Client: The target is an HPr family phosphocarrier protein from Lacrimispora indolis: MEAFNFKVRVPVGIHVRNALLLSQKTVHYQSNIALHKGNRVANAKKLMDIMILRVRCGDEILFIMEGPDEKEMLNGVREFCEKNL

My starting antibody Fv, numbered sequentially along each chain, is: VH: DVQLQESGPSLVKPSQTLSLTCSVTGDSFTYKIWSWIRKFPGNRLEYMGYVLYNGNTYYNPSLKSRISITRDTSKNQYYLDLNSVTTEDTATYYCANGSGVYWGQGTLVTVSA VL: DIVLTQSPATLSVTPGNSVSLSCRASQSVDNWLHWYQQKSHESPRLLIKAASTLMSGIPSRFSGSGSGTDFTLSINSVETEDFGMYFCQQSKGRPYTFGGGTKLEIK

Computed backbone of the complex, before any changes:
């Protein structure tokens, strides 16, 4: 299990375009990934689950990743967030 | 390669604070989860909580008012404090990494007068 | 909390025979289900991650299957070193929880 905490910087927050790009990035990996916003949790491989969280600019989010390639997924998700969120 | 080791007292009196240290060697911090788990008499395991690499924590709601997990990155250590203990807190306490691959050897803590 | 129910509580087996251990979740955990072995006076040892991924260094006689609510740990041709406790653990929902365990003992 690996974790990555991130504060969203992009003004639109997580919106349909960057949620789609996030889900496309995460489905590349075999490991599971959960996106937390407070007590709410989404499957970060599913666009609609990500959208329902309504992540906004300035929100603290937490990715928890677990599976055979969890370390590689962590590196990919971290890079994605730093470039796109 | 990676080793975790619990240290602290083996006997604690009721109403006191149980304080444990986990020393980590062979792997220094980055994007890691550091966990505390305990095993009660009768083989019941309980996930107590974690501290993240950045100091953020999660606590099992059953313990939230009594538990504190902290870290010292300069010493490569993290800590468990459990306040107001009772005899029901008698257990073997383990530290473990987030992957579940590396566990400390466990330390039995007995709470009795 | 997500409750994990393991059955049987105790399983007696002659070495060389094969066994299956059950873990059932009170709600879906998808494949966020892991299997641990714990022998007396030892720390838990992770056998299977994410329902079916065999960990490095774990003998190939161990395998995991299932998803959602029903999970199985299988041991083909049990060896004497395999006796001990087996726990399932879920990490889908916090707090993370363990099953009550299955004791594997010599018949």
């Amino acid at each position: 299990m690996e974790a990555f905490n991130f504060k969203v910087r992009v003004p639109v927050g997580i919106h349909v375009r960057n949620a789609l790009l996030l889900s496309q990035k995460t489905v590349h990996y075999q490991s599971n990934i959960a996106l937390h916003k407070g007590n709410r949790v989404a499957n970060a491989k599913k666009l609609m689950d990500i959208m329902i969280l309504r992540v906004r600019c300035g929100d603290e989010i937490l990715f928890i990743m677990e599976g055979p390639d969890e370390k590689e997924m962590l590196n990919g998700v971290r890079e994605f967030c730093e470039k796109n969120l | 390669d990676v080793q975790l080791q619990e240290s602290g007292p083996s006997l604690v009196k009721p109403s006191q604070t149980l304080s444990l240290t986990c020393s980590v060697t062979g792997d220094s911090f980055t994007y890691k989860i550091w966990s505390w788990i305990r095993k009660f008499p009768g083989n019941r395991l309980e996930y107590m909580g974690y501290v993240l690499y950045n100091g953020n924590t999660y606590y099992n709601p059953s313990l939230k008012s009594r538990i504190s997990i902290t870290r010292d990155t300069s010493k490569n250590q993290y800590y468990l404090d459990l306040n107001s203990v009772t005899t029901e807190d008698t257990a073997t306490y383990y530290c473990a990494n987030g992957s579940g691959v590396y566990w400390g050897q466990g330390t039995l803590v007995t709470v009795s007068a | 909390d997500i409750v994990l129910t393991q059955s049987p509580a105790t399983l007696s087996v002659t070495p060389g025979n094969s066994v299956s251990l059950s873990c059932r979740a009170s709600q879906s955990v998808d494949n966020w289900l892991h299997w641990y072995q714990q022998k007396s006076h030892e720390s838990p040892r992770l056998l299977i991650k994410a329902a079916s991924t065999l960990m490095s260094g774990i003998p190939s006689r161990f395998s995991g299957s299932g998803s959602g609510t029903d999970f199985t740990l299988s041991i083909n041709s049990v060896e004497t070193e395999d006796f001990g406790m087996y726990f399932c653990q879920q990490s889908k929902g916090r707090p993370y929880t363990f099953g009550g365990g299955t004791k594997l003992e010599i018949k």

Consultant: Every structure and effect here comes from computed predictions, not measurements.

Client: The first step changes light tyrosine 96, in CDR-L3 against target Met1, to asparagine. Should I worry about binding?

Consultant: Yes, it is predicted to worsen. Asn96 only grazes Met1, probably being too short and polar to cover it. Contacts shift elsewhere too, and Tyr96 stays.

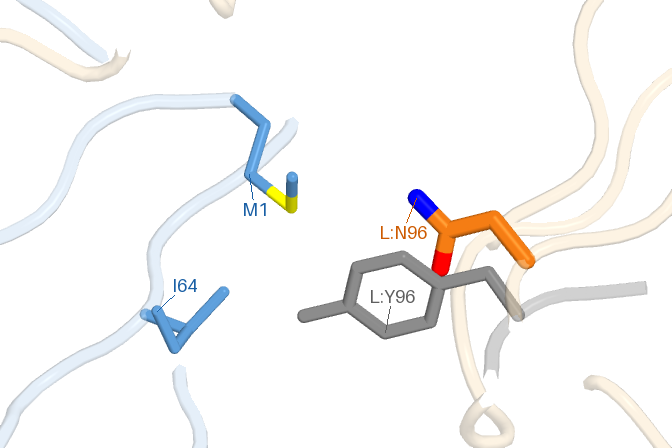
Light tyrosine 96 to asparagine near target Met1 and Ile64, with the old side chain gray, the new orange and the target blue. Each close-up shows one of several predicted models, with close polar atoms joined by dashes; only those that persist from model to model count as bonds in the text.

Client: Heavy Tyr31 in CDR-H1 lies against target Phe4, Leu74 and Arg78, hydrogen-bonding to the last. Heavy Tyr53 in CDR-H2 touches Phe4 and bonds to Asn5's backbone. Do tyrosine 31 to arginine and tyrosine 53 to leucine make a better binder?

Consultant: No, a worse one in the prediction. Leu53 makes no lasting contact, and Arg31 approaches target Lys71, which may repel it. Neither is kept.

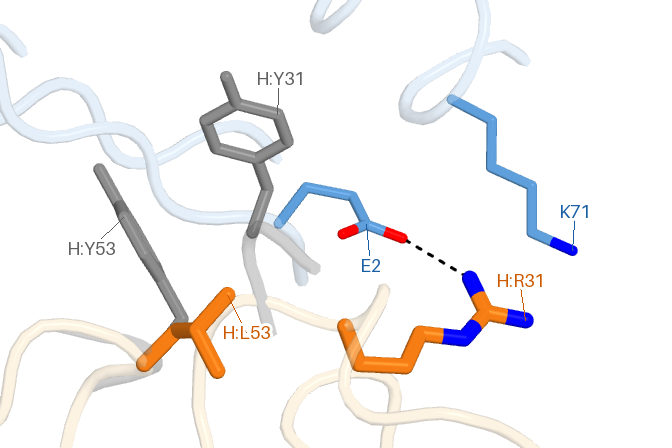
Heavy tyrosine 31 to arginine and tyrosine 53 to leucine near target Glu2 and Lys71, with the old binder overlaid on the new pose.

Client: Heavy Ile33 rests on target Met1 and Ala3. Would ordering isoleucine 33 to tyrosine, with heavy tyrosine 53 to leucine, give me a better binder?

Consultant: No, a far worse one is expected, with no reliable placement on the target. Tyr33 may be too bulky, though it doesn't come alone.

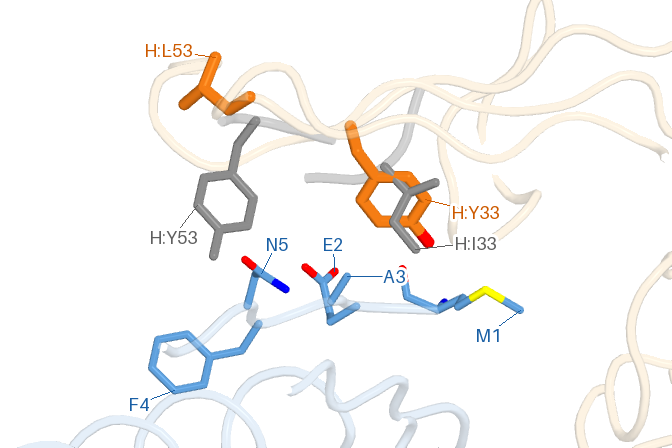
Heavy isoleucine 33 to tyrosine and tyrosine 53 to leucine, overlaid on the earlier pose beside target Met1 through Asn5.

Client: Light Arg94 hydrogen-bonds to target His36. Is complex formation favoured by arginine 94 to tyrosine plus heavy tyrosine 53 to phenylalanine?

Consultant: Disfavoured, the prediction says. Tyr94 leans on His36 without that bond, and Phe53, lacking the hydroxyl, loses its hold. Either lost hydrogen bond could matter.

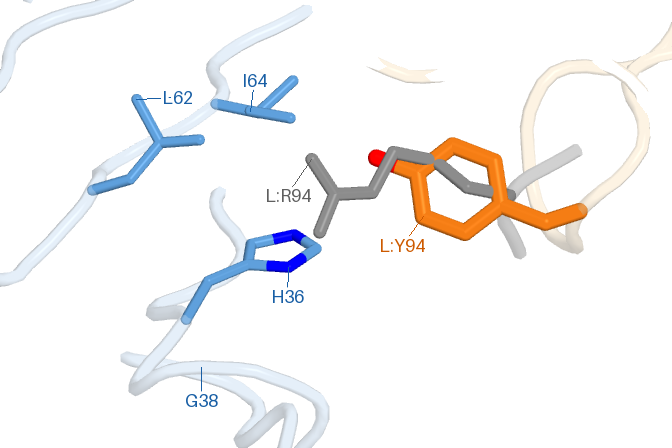
Light arginine 94 to tyrosine near target His36 and Gly38.

Client: Light Thr53 in CDR-L2 brushes target Pro68. Say whether threonine 53 to proline, with light tyrosine 96 to threonine, raises binding.

Consultant: It doesn't; it lowers predicted binding. Pro53 settles against Pro68, but Thr96 lets go of Met1. As with asparagine, losing the ring at 96 may be the cost.

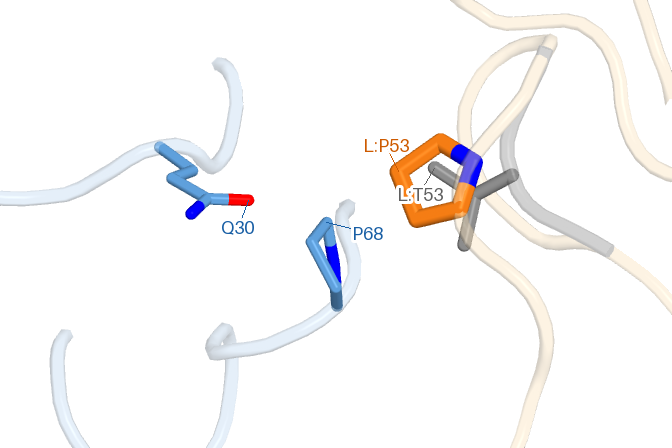
Light threonine 53 to proline near target Gln30 and Pro68.

Client: Heavy Gly98 in CDR-H3 shares a backbone hydrogen bond with target Met1. Tell me whether glycine 98 to phenylalanine, with heavy tyrosine 31 to arginine, gains or loses affinity.

Consultant: It loses a great deal of predicted affinity, and no dependable pose emerges. A ring may not fit where glycine approaches so closely.

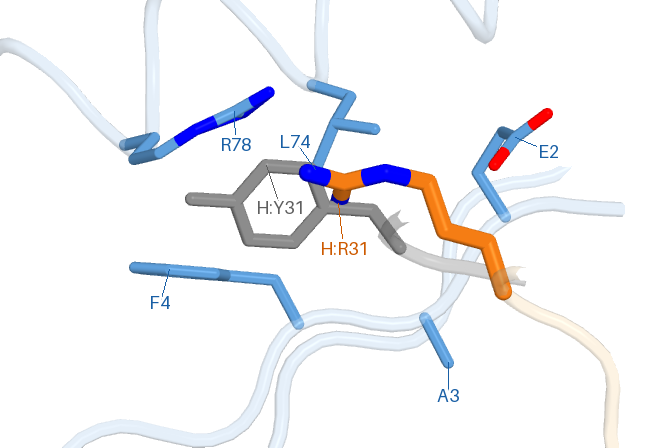
Heavy tyrosine 31 to arginine near target Phe4, Leu74 and Arg78.

Client: Should I worry about heavy glycine 98 to valine with heavy tyrosine 53 to serine, at those Met1 and Phe4 contacts?

Consultant: Yes, binding is predicted to worsen sharply, again without a trustworthy pose. Branched valine may crowd Met1, while serine offers Phe4 little surface.

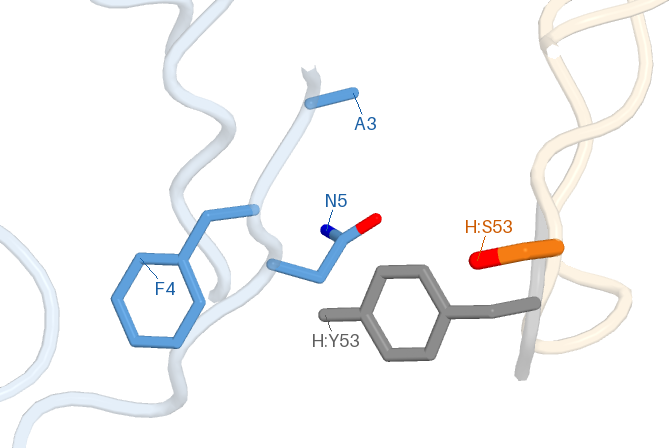
Heavy tyrosine 53 to serine near target Ala3, Phe4 and Asn5.

Client: Heavy Lys32 just reaches target Glu2. Does lysine 32 to serine, with heavy isoleucine 33 to tyrosine, make a better binder?

Consultant: No, a much worse one is predicted, its placement uncertain. Both steps containing Tyr33 go this way, suggesting crowding without isolating it. The starting design remains the incumbent.

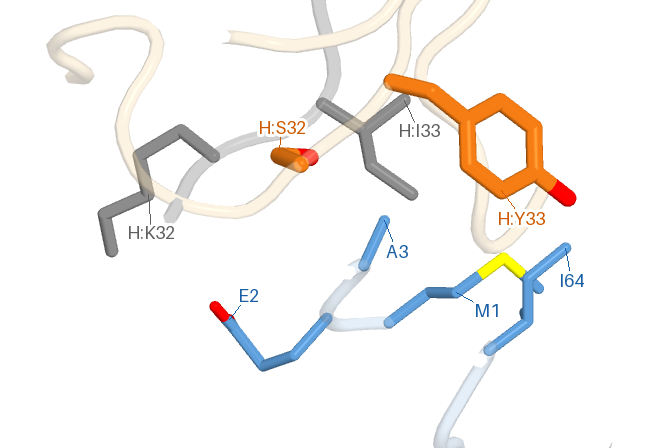
Heavy lysine 32 to serine and isoleucine 33 to tyrosine near target Met1, Glu2, Ala3 and Ile64.

Client: In CDR-L1, light Asn31 hydrogen-bonds to target Asn32, and light Trp32 covers target Asn32, Ile33, Ala34, Ile64 and Glu66. Would ordering asparagine 31 to histidine with tryptophan 32 to phenylalanine improve things?

Consultant: Yes, a better binder is expected, and this becomes the incumbent. His31 has no stable contact and Phe32 keeps only Ala34. However, heavy Tyr31 gains a backbone bond to Ala3, and heavy Ile33 reaches Ile64. The smaller ring perhaps lets the antibody reseat.

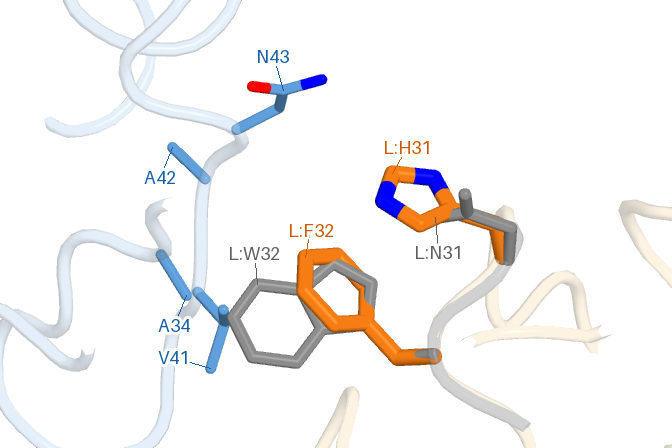
Light asparagine 31 to histidine and tryptophan 32 to phenylalanine near target Ala34, Val41 and Asn43, with the old binder overlaid on the new pose.

Client: Heavy Thr30 skims target Glu2. Is complex formation favoured by threonine 30 to tyrosine?

Consultant: Disfavoured, as modelled, so threonine stays. The ring finds no steady partner, and the contacts don't explain the drop.

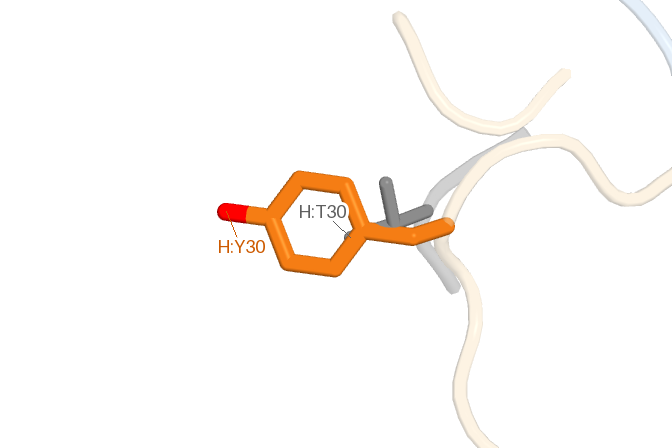
Heavy threonine 30 to tyrosine, with no target residue close enough to draw.

Client: Heavy Asn56 hydrogen-bonds to target Asn5. Say whether asparagine 56 to alanine raises binding.

Consultant: It doesn't; predicted binding is about flat. Alanine hardly reaches Asn5, but heavy Tyr53 gains a bond to it, possibly compensating. The incumbent keeps Asn56.

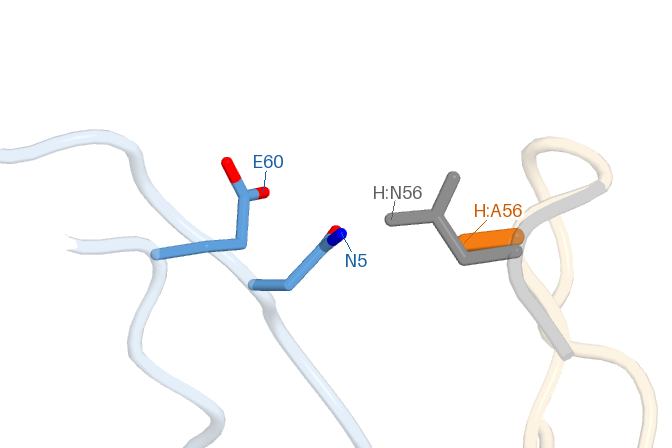
Heavy asparagine 56 to alanine near target Asn5 and Glu60.

Client: Light Tyr96 now only brushes target His36. Tell me whether tyrosine 96 to histidine gains or loses affinity.

Consultant: It loses predicted affinity, and His96 holds no contact. With so little target contact at stake, tyrosine may also be supporting the neighbouring loops, so it stays.

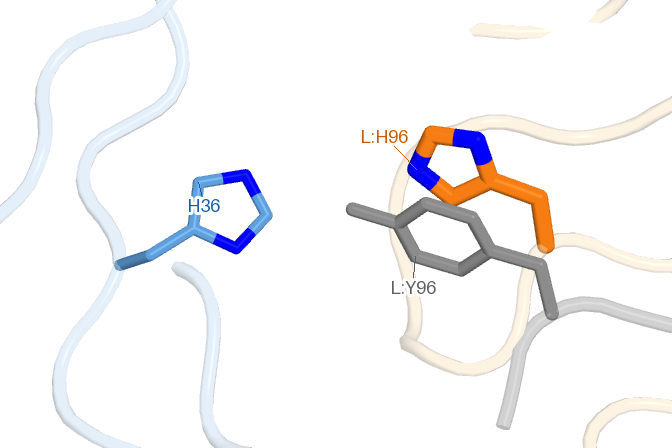
Light tyrosine 96 to histidine near target His36.

Client: Light Lys92 in CDR-L3 lies on target Val41 and bonds to its backbone. Should I worry about lysine 92 to phenylalanine?

Consultant: No, it should enhance binding, by prediction, and joins the incumbent. Phe92 covers Val41 and Ala42. This nonpolar stretch of strand probably suits a ring better than a flexible, charged chain.

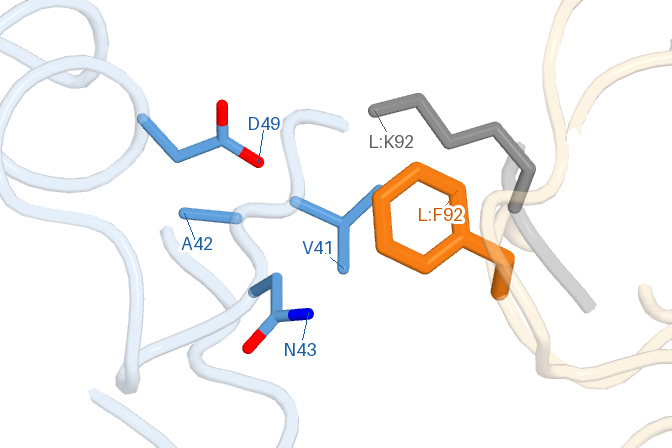
Light lysine 92 to phenylalanine near target Val41, Ala42 and Asn43.

Client: Light Gly93 barely meets target Val41, and light His31 has no steady partner. Do glycine 93 to tyrosine and histidine 31 to asparagine make a better binder?

Consultant: Yes, in the prediction, and both carry forward. Tyr93 presses on Val41, and the restored Asn31 bonds to target Asn32 again. Either the added cover or the recovered bond could be responsible.

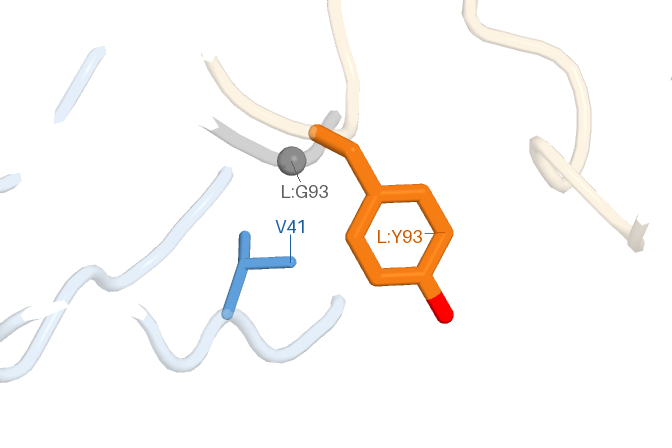
Light glycine 93 to tyrosine beside target Val41.

Client: Heavy Phe29 has no lasting target contact, while heavy Tyr31 engages Ala3, Phe4, Leu74 and Arg78. Would ordering phenylalanine 29 to leucine with tyrosine 31 to histidine give me a better binder?

Consultant: Yes, a better one is predicted, and both are kept. Neither new residue holds the target, and heavy Lys32 loses its salt bridge to Glu2, so the contacts don't explain the gain.

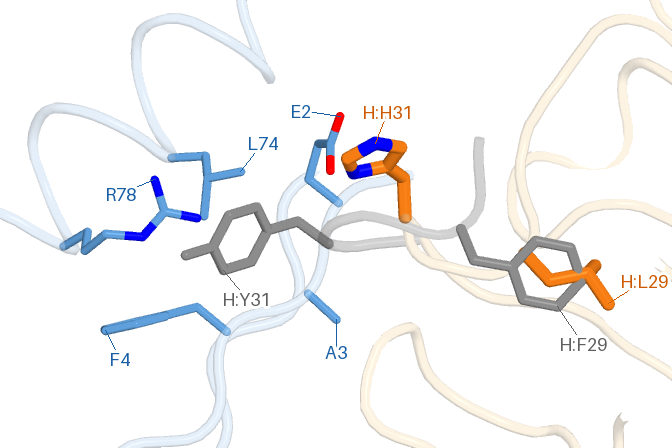
Heavy phenylalanine 29 to leucine and tyrosine 31 to histidine near target Phe4, Leu74 and Arg78.

Client: Which design is best overall?

Consultant: That one, predicted to bind far better than the start, with a confidently modelled interface. It carries heavy Leu29 and His31, and light Phe32, Phe92 and Tyr93: VH: DVQLQESGPSLVKPSQTLSLTCSVTGDSLTHKIWSWIRKFPGNRLEYMGYVLYNGNTYYNPSLKSRISITRDTSKNQYYLDLNSVTTEDTATYYCANGSGVYWGQGTLVTVSA VL: DIVLTQSPATLSVTPGNSVSLSCRASQSVDNFLHWYQQKSHESPRLLIKAASTLMSGIPSRFSGSGSGTDFTLSINSVETEDFGMYFCQQSFYRPYTFGGGTKLEIK

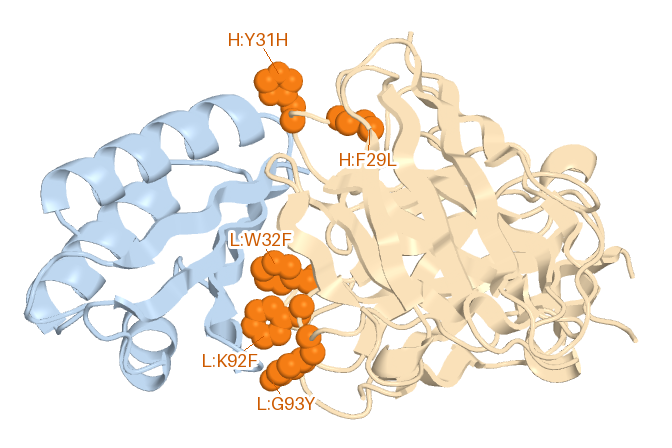
The final complex, target pale blue and binder pale orange, with side chains that differ from the start as orange spheres.

Client: What does this target want from a binder?

Consultant: The predictions favour aromatic cover on its strands: light Phe92 and Tyr93 over Val41, light Phe32 over Ala34, and heavy Tyr53 over Ala3 and Phe4. Aliphatic side chains sit alongside, heavy Ile33 on Met1, Ala3 and Ile64, and heavy Leu52 on Leu62.

Polar partners complete the modelled interface. Light Asn31 meets target Asn32, light Arg94 meets His36, and heavy Asn54 meets Asn5, where heavy Asn56 seems dispensable. Light Asp30 and Lys49 form salt bridges with target Lys46 and Glu66, respectively.

The predictions argue against shrinking light Tyr96 or putting tyrosine at heavy 30. Judging only from paired substitutions, they also discourage replacing heavy Tyr53, enlarging heavy Ile33 or Gly98, and placing arginine at heavy 31 near target Lys71.